User: The target is an M67 family metallopeptidase from Chloroflexota.

Target sequence: MILTREHVREIERHVALHAPLEACGLLAGKNNRVEHVLFVRNQAESPVRFVMDPVEQLRAFDWMDAQRLDLLGIFHSHPAGPETVSPTDIAEAAYPVVHVVCSQTGGVWKLRGFWIENDEAVEIVLRVVE

Starting nanobody: DVQLVESGGGSVQAGGSLRLSCAASGRSISSYSMAWFRQAPGKEREFVVAIRRRGGETSYADSVKGRFTISVDNAKDTVYLQMNSLKPEDTAVYYCAALYTTDYNGPPTDYWGLGTQVTVSS

A model of the two together, with the target as the first chain:
């Protein structure tokens, strides 16, 4: 999956704003290239779990359809860790898309991408371009 | 623009049922995802249920799941909310909404009805 430095900054600003609670959103684009970062409220209001707000999630899907964009990924944050997908993330994965985990250590955010399939996660490369 | 008018509200005893209707005019409801919200006195407006356009995928608030059912009649441009096993906690003004977003990260531009009162007594 390909995203720009500005997309990464948008994600980092969003997740930092909501820390220590988990934040989430969607990555929309074409041909495995992210074009838009769509913020979605975490209805769980939890530092260890996310549940996308159902109205905002529905708006995001309708908007992507209207723009003829594909869902390329789902992101969420782990402000206190772990730096990988949790067992809950694996069990609750509902979409066949890239899952991006945003974790921080010492105030520095890091993004990692995963495929989640058959209750397993495999890390994939996030290509950050200018 | 779409105009929305709710009806079917009223008073009912706990355990009873009501069916709300939301009639649309101006534009076809097939162009929108449709939702019901409710607002009890002194509380913030809360999400009840939505149905996505075209696919018909539904999403229910946990507090109403299994008791409420949304449906759509595209031929009549009408959305329904079947409310069963009503509880006093369901007492609220119920609003129909047509969800519309031109700029995802900007303010939503949804269309709202004026609401219909539902009162559930013990």
């Amino acid at each position: 999956m390909i995203l720009t430095r500005e997309h990464v900054r948008e994600i980092e600003r969003h997740v930092a704003l909501h820390a220590p609670l988990e934040a989430c959103g969607l990555l929309a684009g074409k041909n495995n290239r992210v074009e838009h970062v769509l913020f979605v409220r975490n209805q769980a209001e939890s530092p260890v779990r996310f549940v996308m707000d159902p109205v905002e999630q529905l708006r995001a899907f309708d908007w992507m359809d209207a723009q003829r964009l594909d869902l390329l990924g789902i992101f969420h944050s782990h402000p206190a860790g772990p730096e990988t997908v949790s067992p809950t993330d694996i069990a609750e994965a509902a979409y066949p898309v890239v899952h991006v985990v945003c974790s921080q250590t010492g105030g520095v955010w890091k993004l990692r991408g995963f495929w989640i399939e058959n209750d397993e996660a495999v890390e994939i490369v996030l290509r950050v371009v200018e | 623009d779409v105009q929305l008018v709710e009806s079917g509200g009223g008073s009912v005893q706990a355990g009873g049922s009501l069916r709300l209707s939301c009639a649309a005019s101006g534009r076809s409801i097939s162009s929108y995802s449709m939702a019901w919200f409710r607002q009890a006195p002194g509380k913030e407006r809360e999400f009840v249920v939505a149905i996505r356009r075209r696919g018909g995928e539904t999403s229910y608030a946990d507090s109403v799941k299994g008791r409420f059912t949304i449906s759509v009649d595209n031929a009549k441009d009408t959305v329904y909310l079947q409310m069963n096993s009503l509880k006093p906690e369901d007492t609220a003004v119920y609003y129909c909404a047509a969800l519309y977003t031109t700029d995802y990260n900007g303010p939503p531009t949804d269309y709202w009805g004026l609401g219909t009162q539902v009162t559930v007594s013990s």

Advisor: Every structure and effect described here comes from a model's prediction of the interface, not from measurement.

User: Numbering sequentially along each chain, what does arginine in place of the binder's Ser33 do?

Advisor: Ser33, in CDR1, lies against target Leu58 and hydrogen-bonds to target Asp62. With arginine, predicted binding is far weaker. No reliable pose emerges, perhaps because such a long side chain cannot fit here.

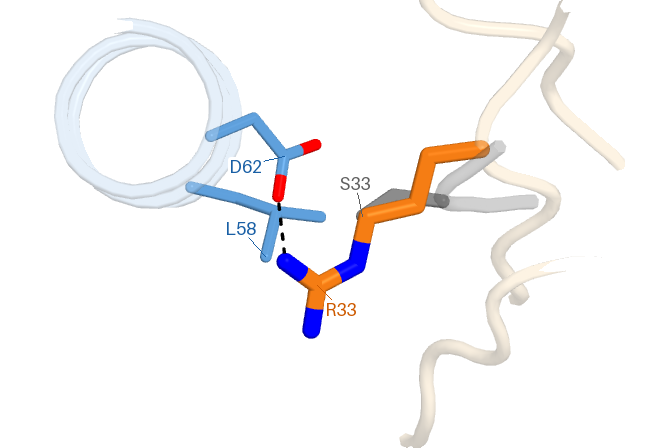
Arginine (orange) in place of Ser33 (gray), with target Leu58 and Asp62 in blue. Only one of the repeated predictions is pictured each time, with dashes for its possible hydrogen bonds; the text follows the consensus of the predictions, so the two can differ.

User: What about isoleucine in place of Tyr100?

Advisor: This CDR3 tyrosine only grazes target Arg59. The variant ranks worse than the template, still the starting design. Its placement is uncertain, and so faint a contact does not explain the loss.

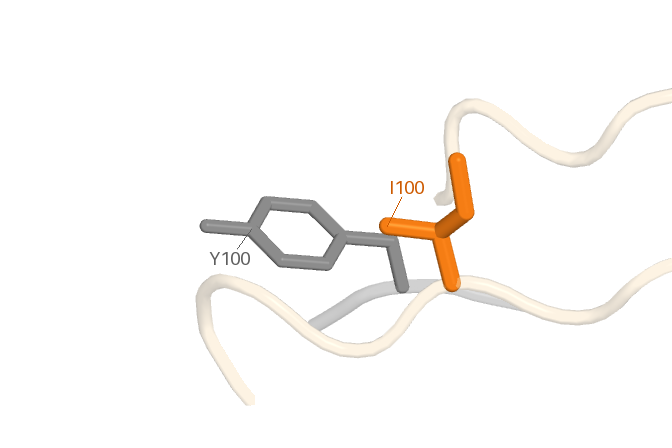
Isoleucine in place of Tyr100, with no target residue near enough to draw.

User: And serine in place of Thr101?

Advisor: Thr101, also in CDR3, brushes target Arg59 and Trp63. Predicted affinity decreases, and the complex is not modelled confidently. Serine keeps the hydroxyl, so threonine's methyl group may help with packing or loop shape.

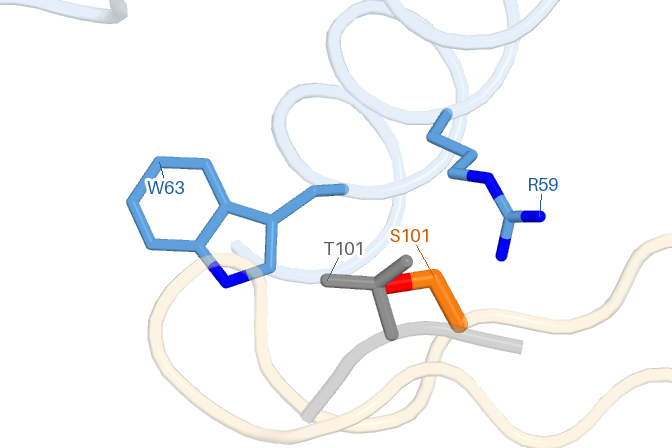
Serine in place of Thr101, beside target Arg59 and Trp63.

User: How does tyrosine in place of Arg52 fare?

Advisor: From CDR2, Arg52 rests on target Leu58 and Phe61 and forms salt bridges with target Asp62 and Asp65. The edit is computed to be unfavorable, leaving no dependable pose. An aromatic ring probably cannot replace the positive charge beside those aspartates.

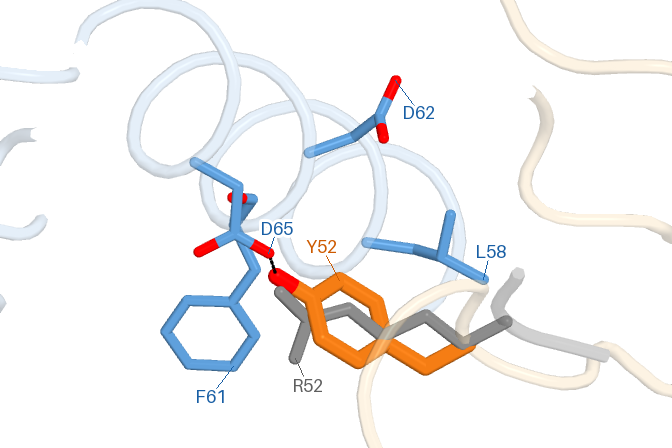
Tyrosine in place of Arg52, with target Leu58, Phe61, Asp62 and Asp65.

User: The next step is asparagine in place of Tyr104. What happens?

Advisor: This CDR3 tyrosine nestles among target Leu38, Phe39, Arg59, Ala60 and Trp63, hydrogen-bonding to the Phe39 backbone. Predicted affinity decreases sharply. The new contacts are uncertain, but a small polar amide likely leaves this largely hydrophobic patch unfilled.

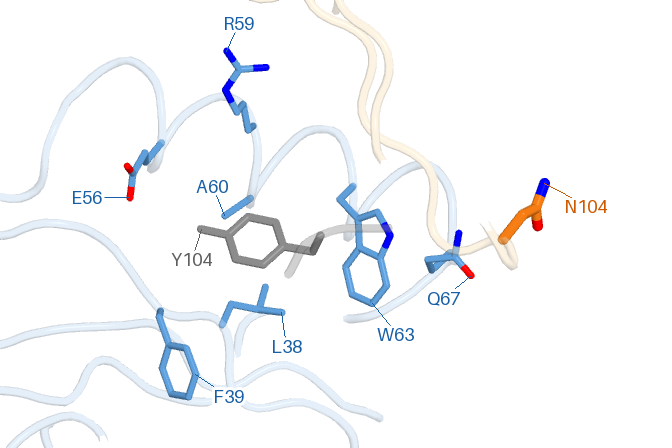
Asparagine in place of Tyr104, overlaid on the template's pose, with target Leu38, Phe39, Glu56, Arg59, Ala60, Trp63 and Gln67.

User: What about arginine in place of Ser59?

Advisor: The binder's Ser59, in CDR2, scarcely reaches target Pro54. Predicted affinity is about unchanged, so the template stays. The arginine hydrogen-bonds to target Gln57, but binder Arg53 loses its packing and salt bridge with target Asp62; the gain and losses may cancel.

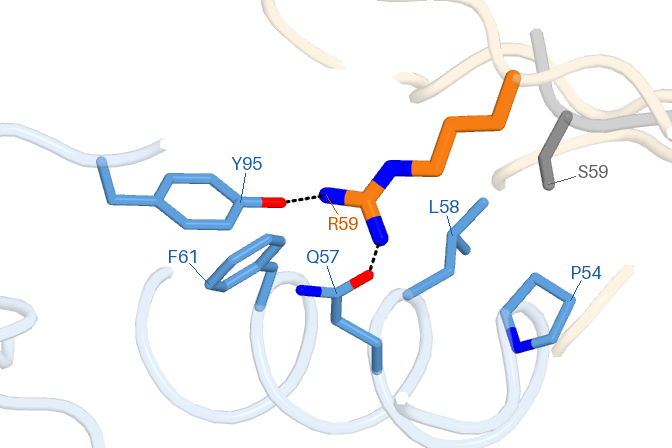
Arginine in place of Ser59, with target Pro54, Gln57, Leu58, Phe61 and Tyr95.

User: And alanine in place of Tyr100?

Advisor: The tyrosine has just its glancing contact with target Arg59. Predicted binding is weaker with alanine, and no trustworthy pose results. As with isoleucine, the cause may be indirect, through the conformation of CDR3.

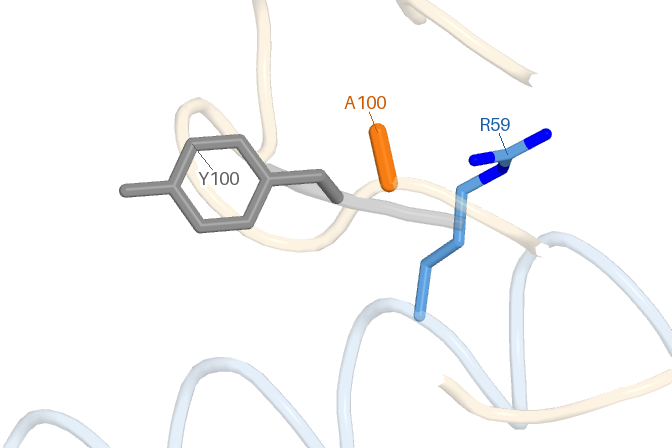
Alanine in place of Tyr100, near target Arg59.

User: What does asparagine in place of Arg53 do?

Advisor: Arg53, in CDR2, leans on target Asp62 and forms a salt bridge with it. This variant ranks worse and cannot be placed confidently. Shorter and neutral, asparagine presumably gives up the attraction to that acid.

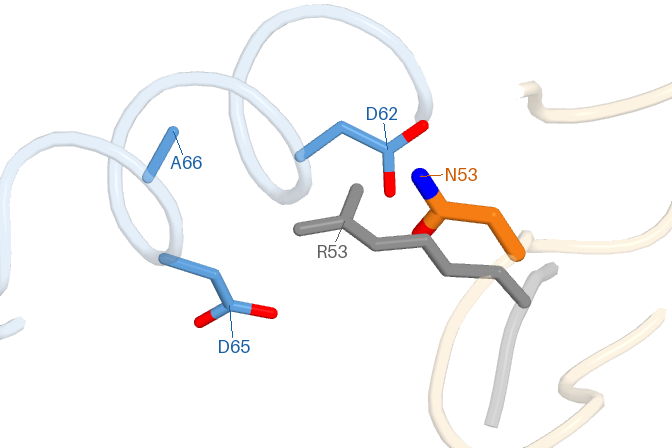
Asparagine in place of Arg53, with target Asp62, Asp65 and Ala66.

User: How about asparagine in place of Ile51?

Advisor: Ile51, in CDR2, makes only marginal contact with target Leu58. Predicted affinity decreases, with the pose left uncertain. This position usually faces the nanobody's core, so a polar residue may unsettle the loop's support.

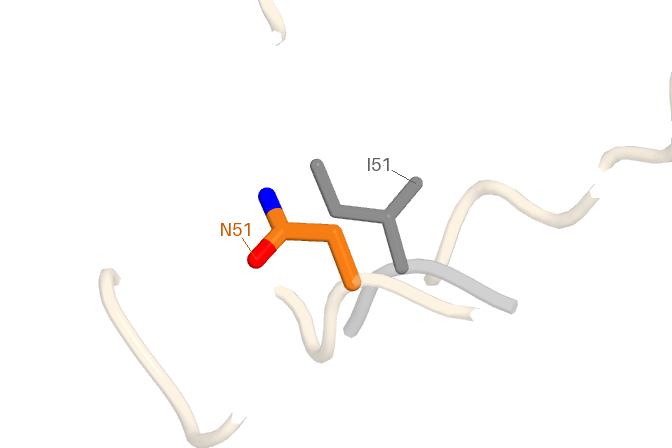
Asparagine in place of Ile51, with no target residue within drawing range.

User: And isoleucine in place of Leu99?

Advisor: Leu99, in CDR3, sits against target Leu58. The edit is computed to be favorable and joins the template. Isoleucine keeps that contact and adds target Arg59 and Asp62, suggesting that branching nearer the backbone fits this helix better.

Elsewhere, binder Phe37 gains target Pro54, and binder Glu44 forms a salt bridge with target Arg41 while approaching the like-charged target Glu45. Binder Phe47 no longer packs against target Val55, and target Asp62 loses its salt bridge with binder Arg52 and its packing with binder Arg53.

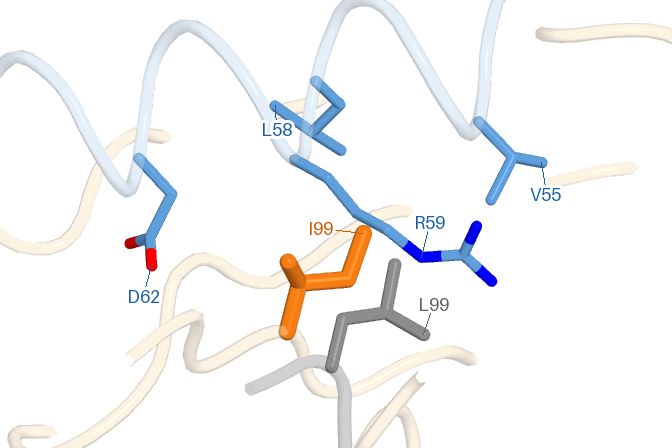
Isoleucine in place of Leu99, with target Val55, Leu58, Arg59 and Asp62.

User: What happens with arginine in place of Tyr100?

Advisor: In this template, Tyr100 just skims target Asp62. Predicted affinity increases, and the edit is carried forward. Arginine also only skims that aspartate, so direct contacts do not explain the gain. Its charge, which isoleucine and alanine lack, may suit the acidic surroundings, though those edits are made on a different template.

Meanwhile, binder Glu44 is no longer close to target Glu45, binder Phe47 loses its packing with target Pro54, and binder Thr101 loses a hydrogen bond to target Asp62.

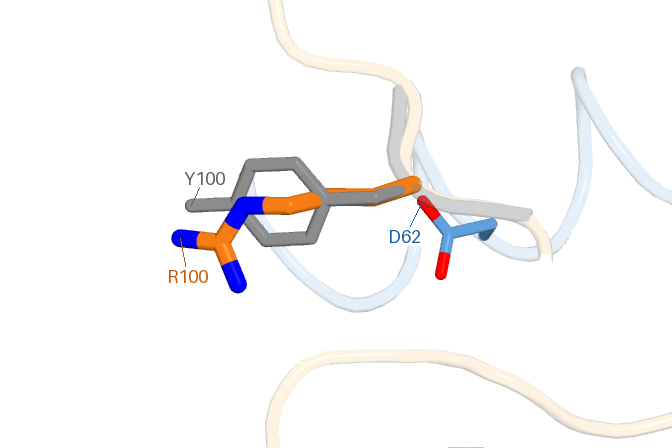
Arginine in place of Tyr100, near target Asp62.

User: How does tryptophan in place of Tyr104 compare?

Advisor: Tyr104 now contacts target Leu38, Ala60 and Trp63 and bonds to the backbone of target Phe39. The variant ranks about the same, so tyrosine stays. Tryptophan loses the hydrogen bond but keeps the packing and adds target Arg59, while binder Phe47 regains target Pro54. Considering asparagine too, aromatic bulk seems to be the main requirement.

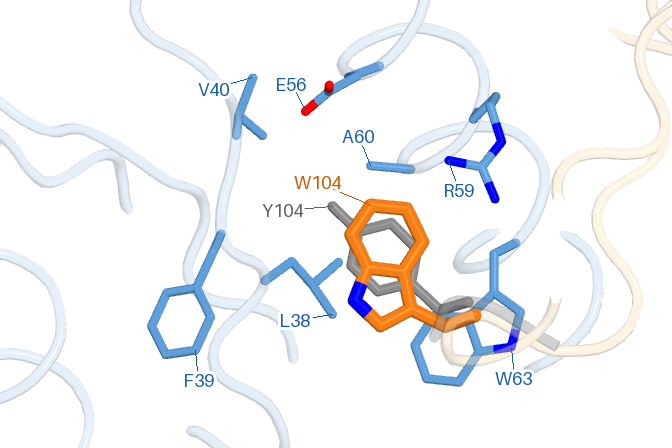
Tryptophan in place of Tyr104, with target Leu38, Phe39, Val40, Glu56, Arg59, Ala60 and Trp63.

User: The next step is histidine in place of Ile99. What follows?

Advisor: In the current template, Ile99 presses against target Leu58 and Arg59. Histidine is computed to be strongly unfavorable and yields no convincing pose. A flat, polar ring probably suits this spot poorly compared with aliphatic leucine or isoleucine.

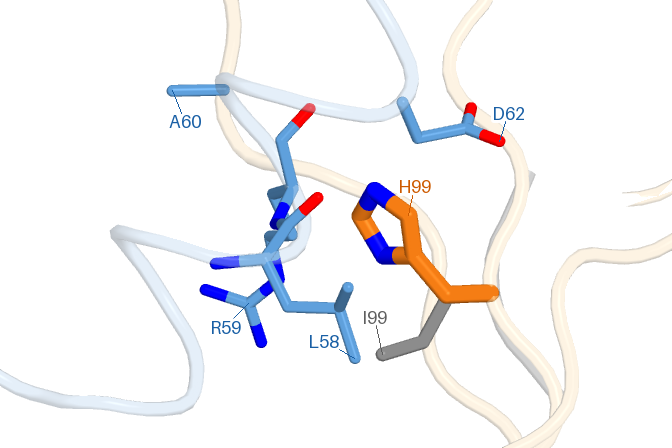
Histidine in place of Ile99, overlaid on the template's pose, with target Leu58, Arg59, Ala60 and Asp62.

User: What about glycine in place of Ser33?

Advisor: Ser33 still hydrogen-bonds to target Asp62. The glycine variant ranks far worse. It hardly touches that aspartate, and the missing hydroxyl and added flexibility are likely causes. Binder Arg52 also loses its packing with target Asp65, binder Arg54 its bond to that residue's backbone, and binder Pro108 its packing with target Arg59, although binder Phe47 regains target Pro54.

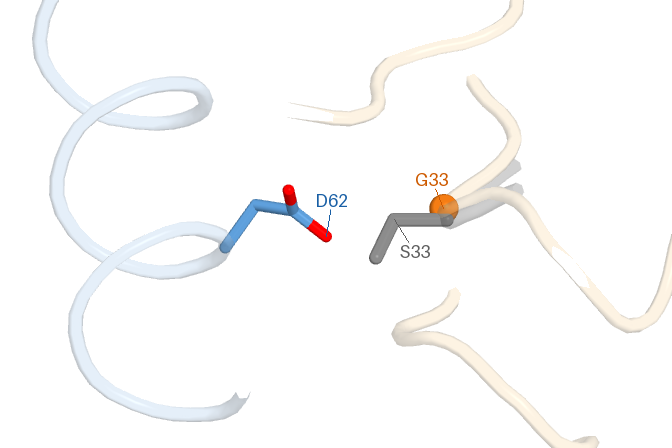
Glycine in place of Ser33, near target Asp62.

User: And threonine in place of Ser33?

Advisor: The comparison is again with serine and its hydrogen bond to target Asp62. Predicted binding is stronger, and the edit is kept. Threonine preserves the bond and adds packing against target Leu58. It apparently offers the hydroxyl that glycine lacks, plus a useful methyl, without arginine's bulk.

Target Gln43 now hydrogen-bonds to the backbone of binder Arg45 instead of to binder Glu44, and binder Arg54 loses its bond to the backbone of target Asp65.

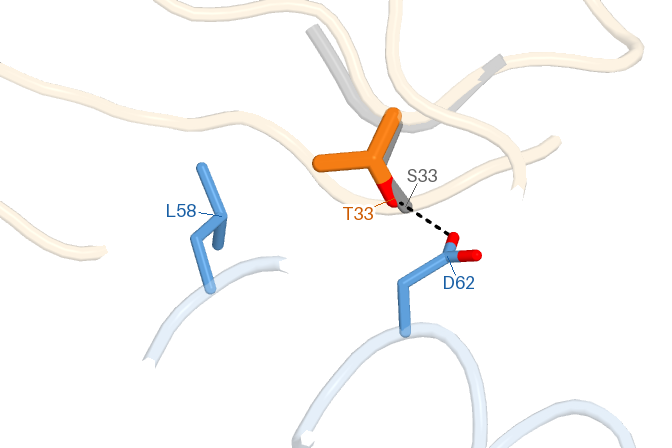
Threonine in place of Ser33, with target Leu58 and Asp62.

User: Which design ranks best overall?

Advisor: The one with threonine in place of Ser33, isoleucine in place of Leu99 and arginine in place of Tyr100. It ranks far better than the start, with a confidently predicted interface.

Final sequence: DVQLVESGGGSVQAGGSLRLSCAASGRSISSYTMAWFRQAPGKEREFVVAIRRRGGETSYADSVKGRFTISVDNAKDTVYLQMNSLKPEDTAVYYCAAIRTTDYNGPPTDYWGLGTQVTVSS

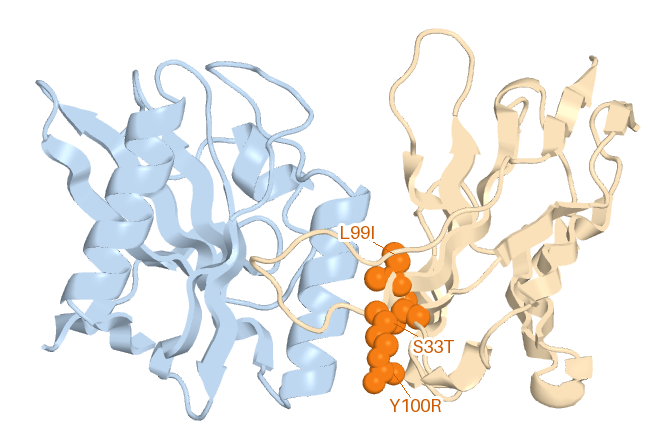
The whole final complex, with the target pale blue, the binder pale orange and the changed side chains as orange spheres.

User: What does this target want from a binder?

Advisor: The predictions favor close packing along the target's helix around Leu58, Arg59 and Asp62. On the binder, that means a small hydroxyl-bearing residue at 33, preferably threonine, an aliphatic one at 99, preferably isoleucine, and threonine at 101. A large aromatic at 104 covers target Leu38, Ala60 and Trp63, while the binder's framework residues Phe37 and Trp112, untested by edits, cover target Val55.

They also favor complementary charge: binder Arg52 pairs with target Asp65, binder Arg53 with target Asp62, and binder Asp110 with target Arg59. Binder Ile51 and Arg100 are preferred despite little direct contact.

The predictions argue against arginine or glycine at 33, histidine at 99 and a small polar residue at 104 above all, and also against removing the positive charge at 52 or 53.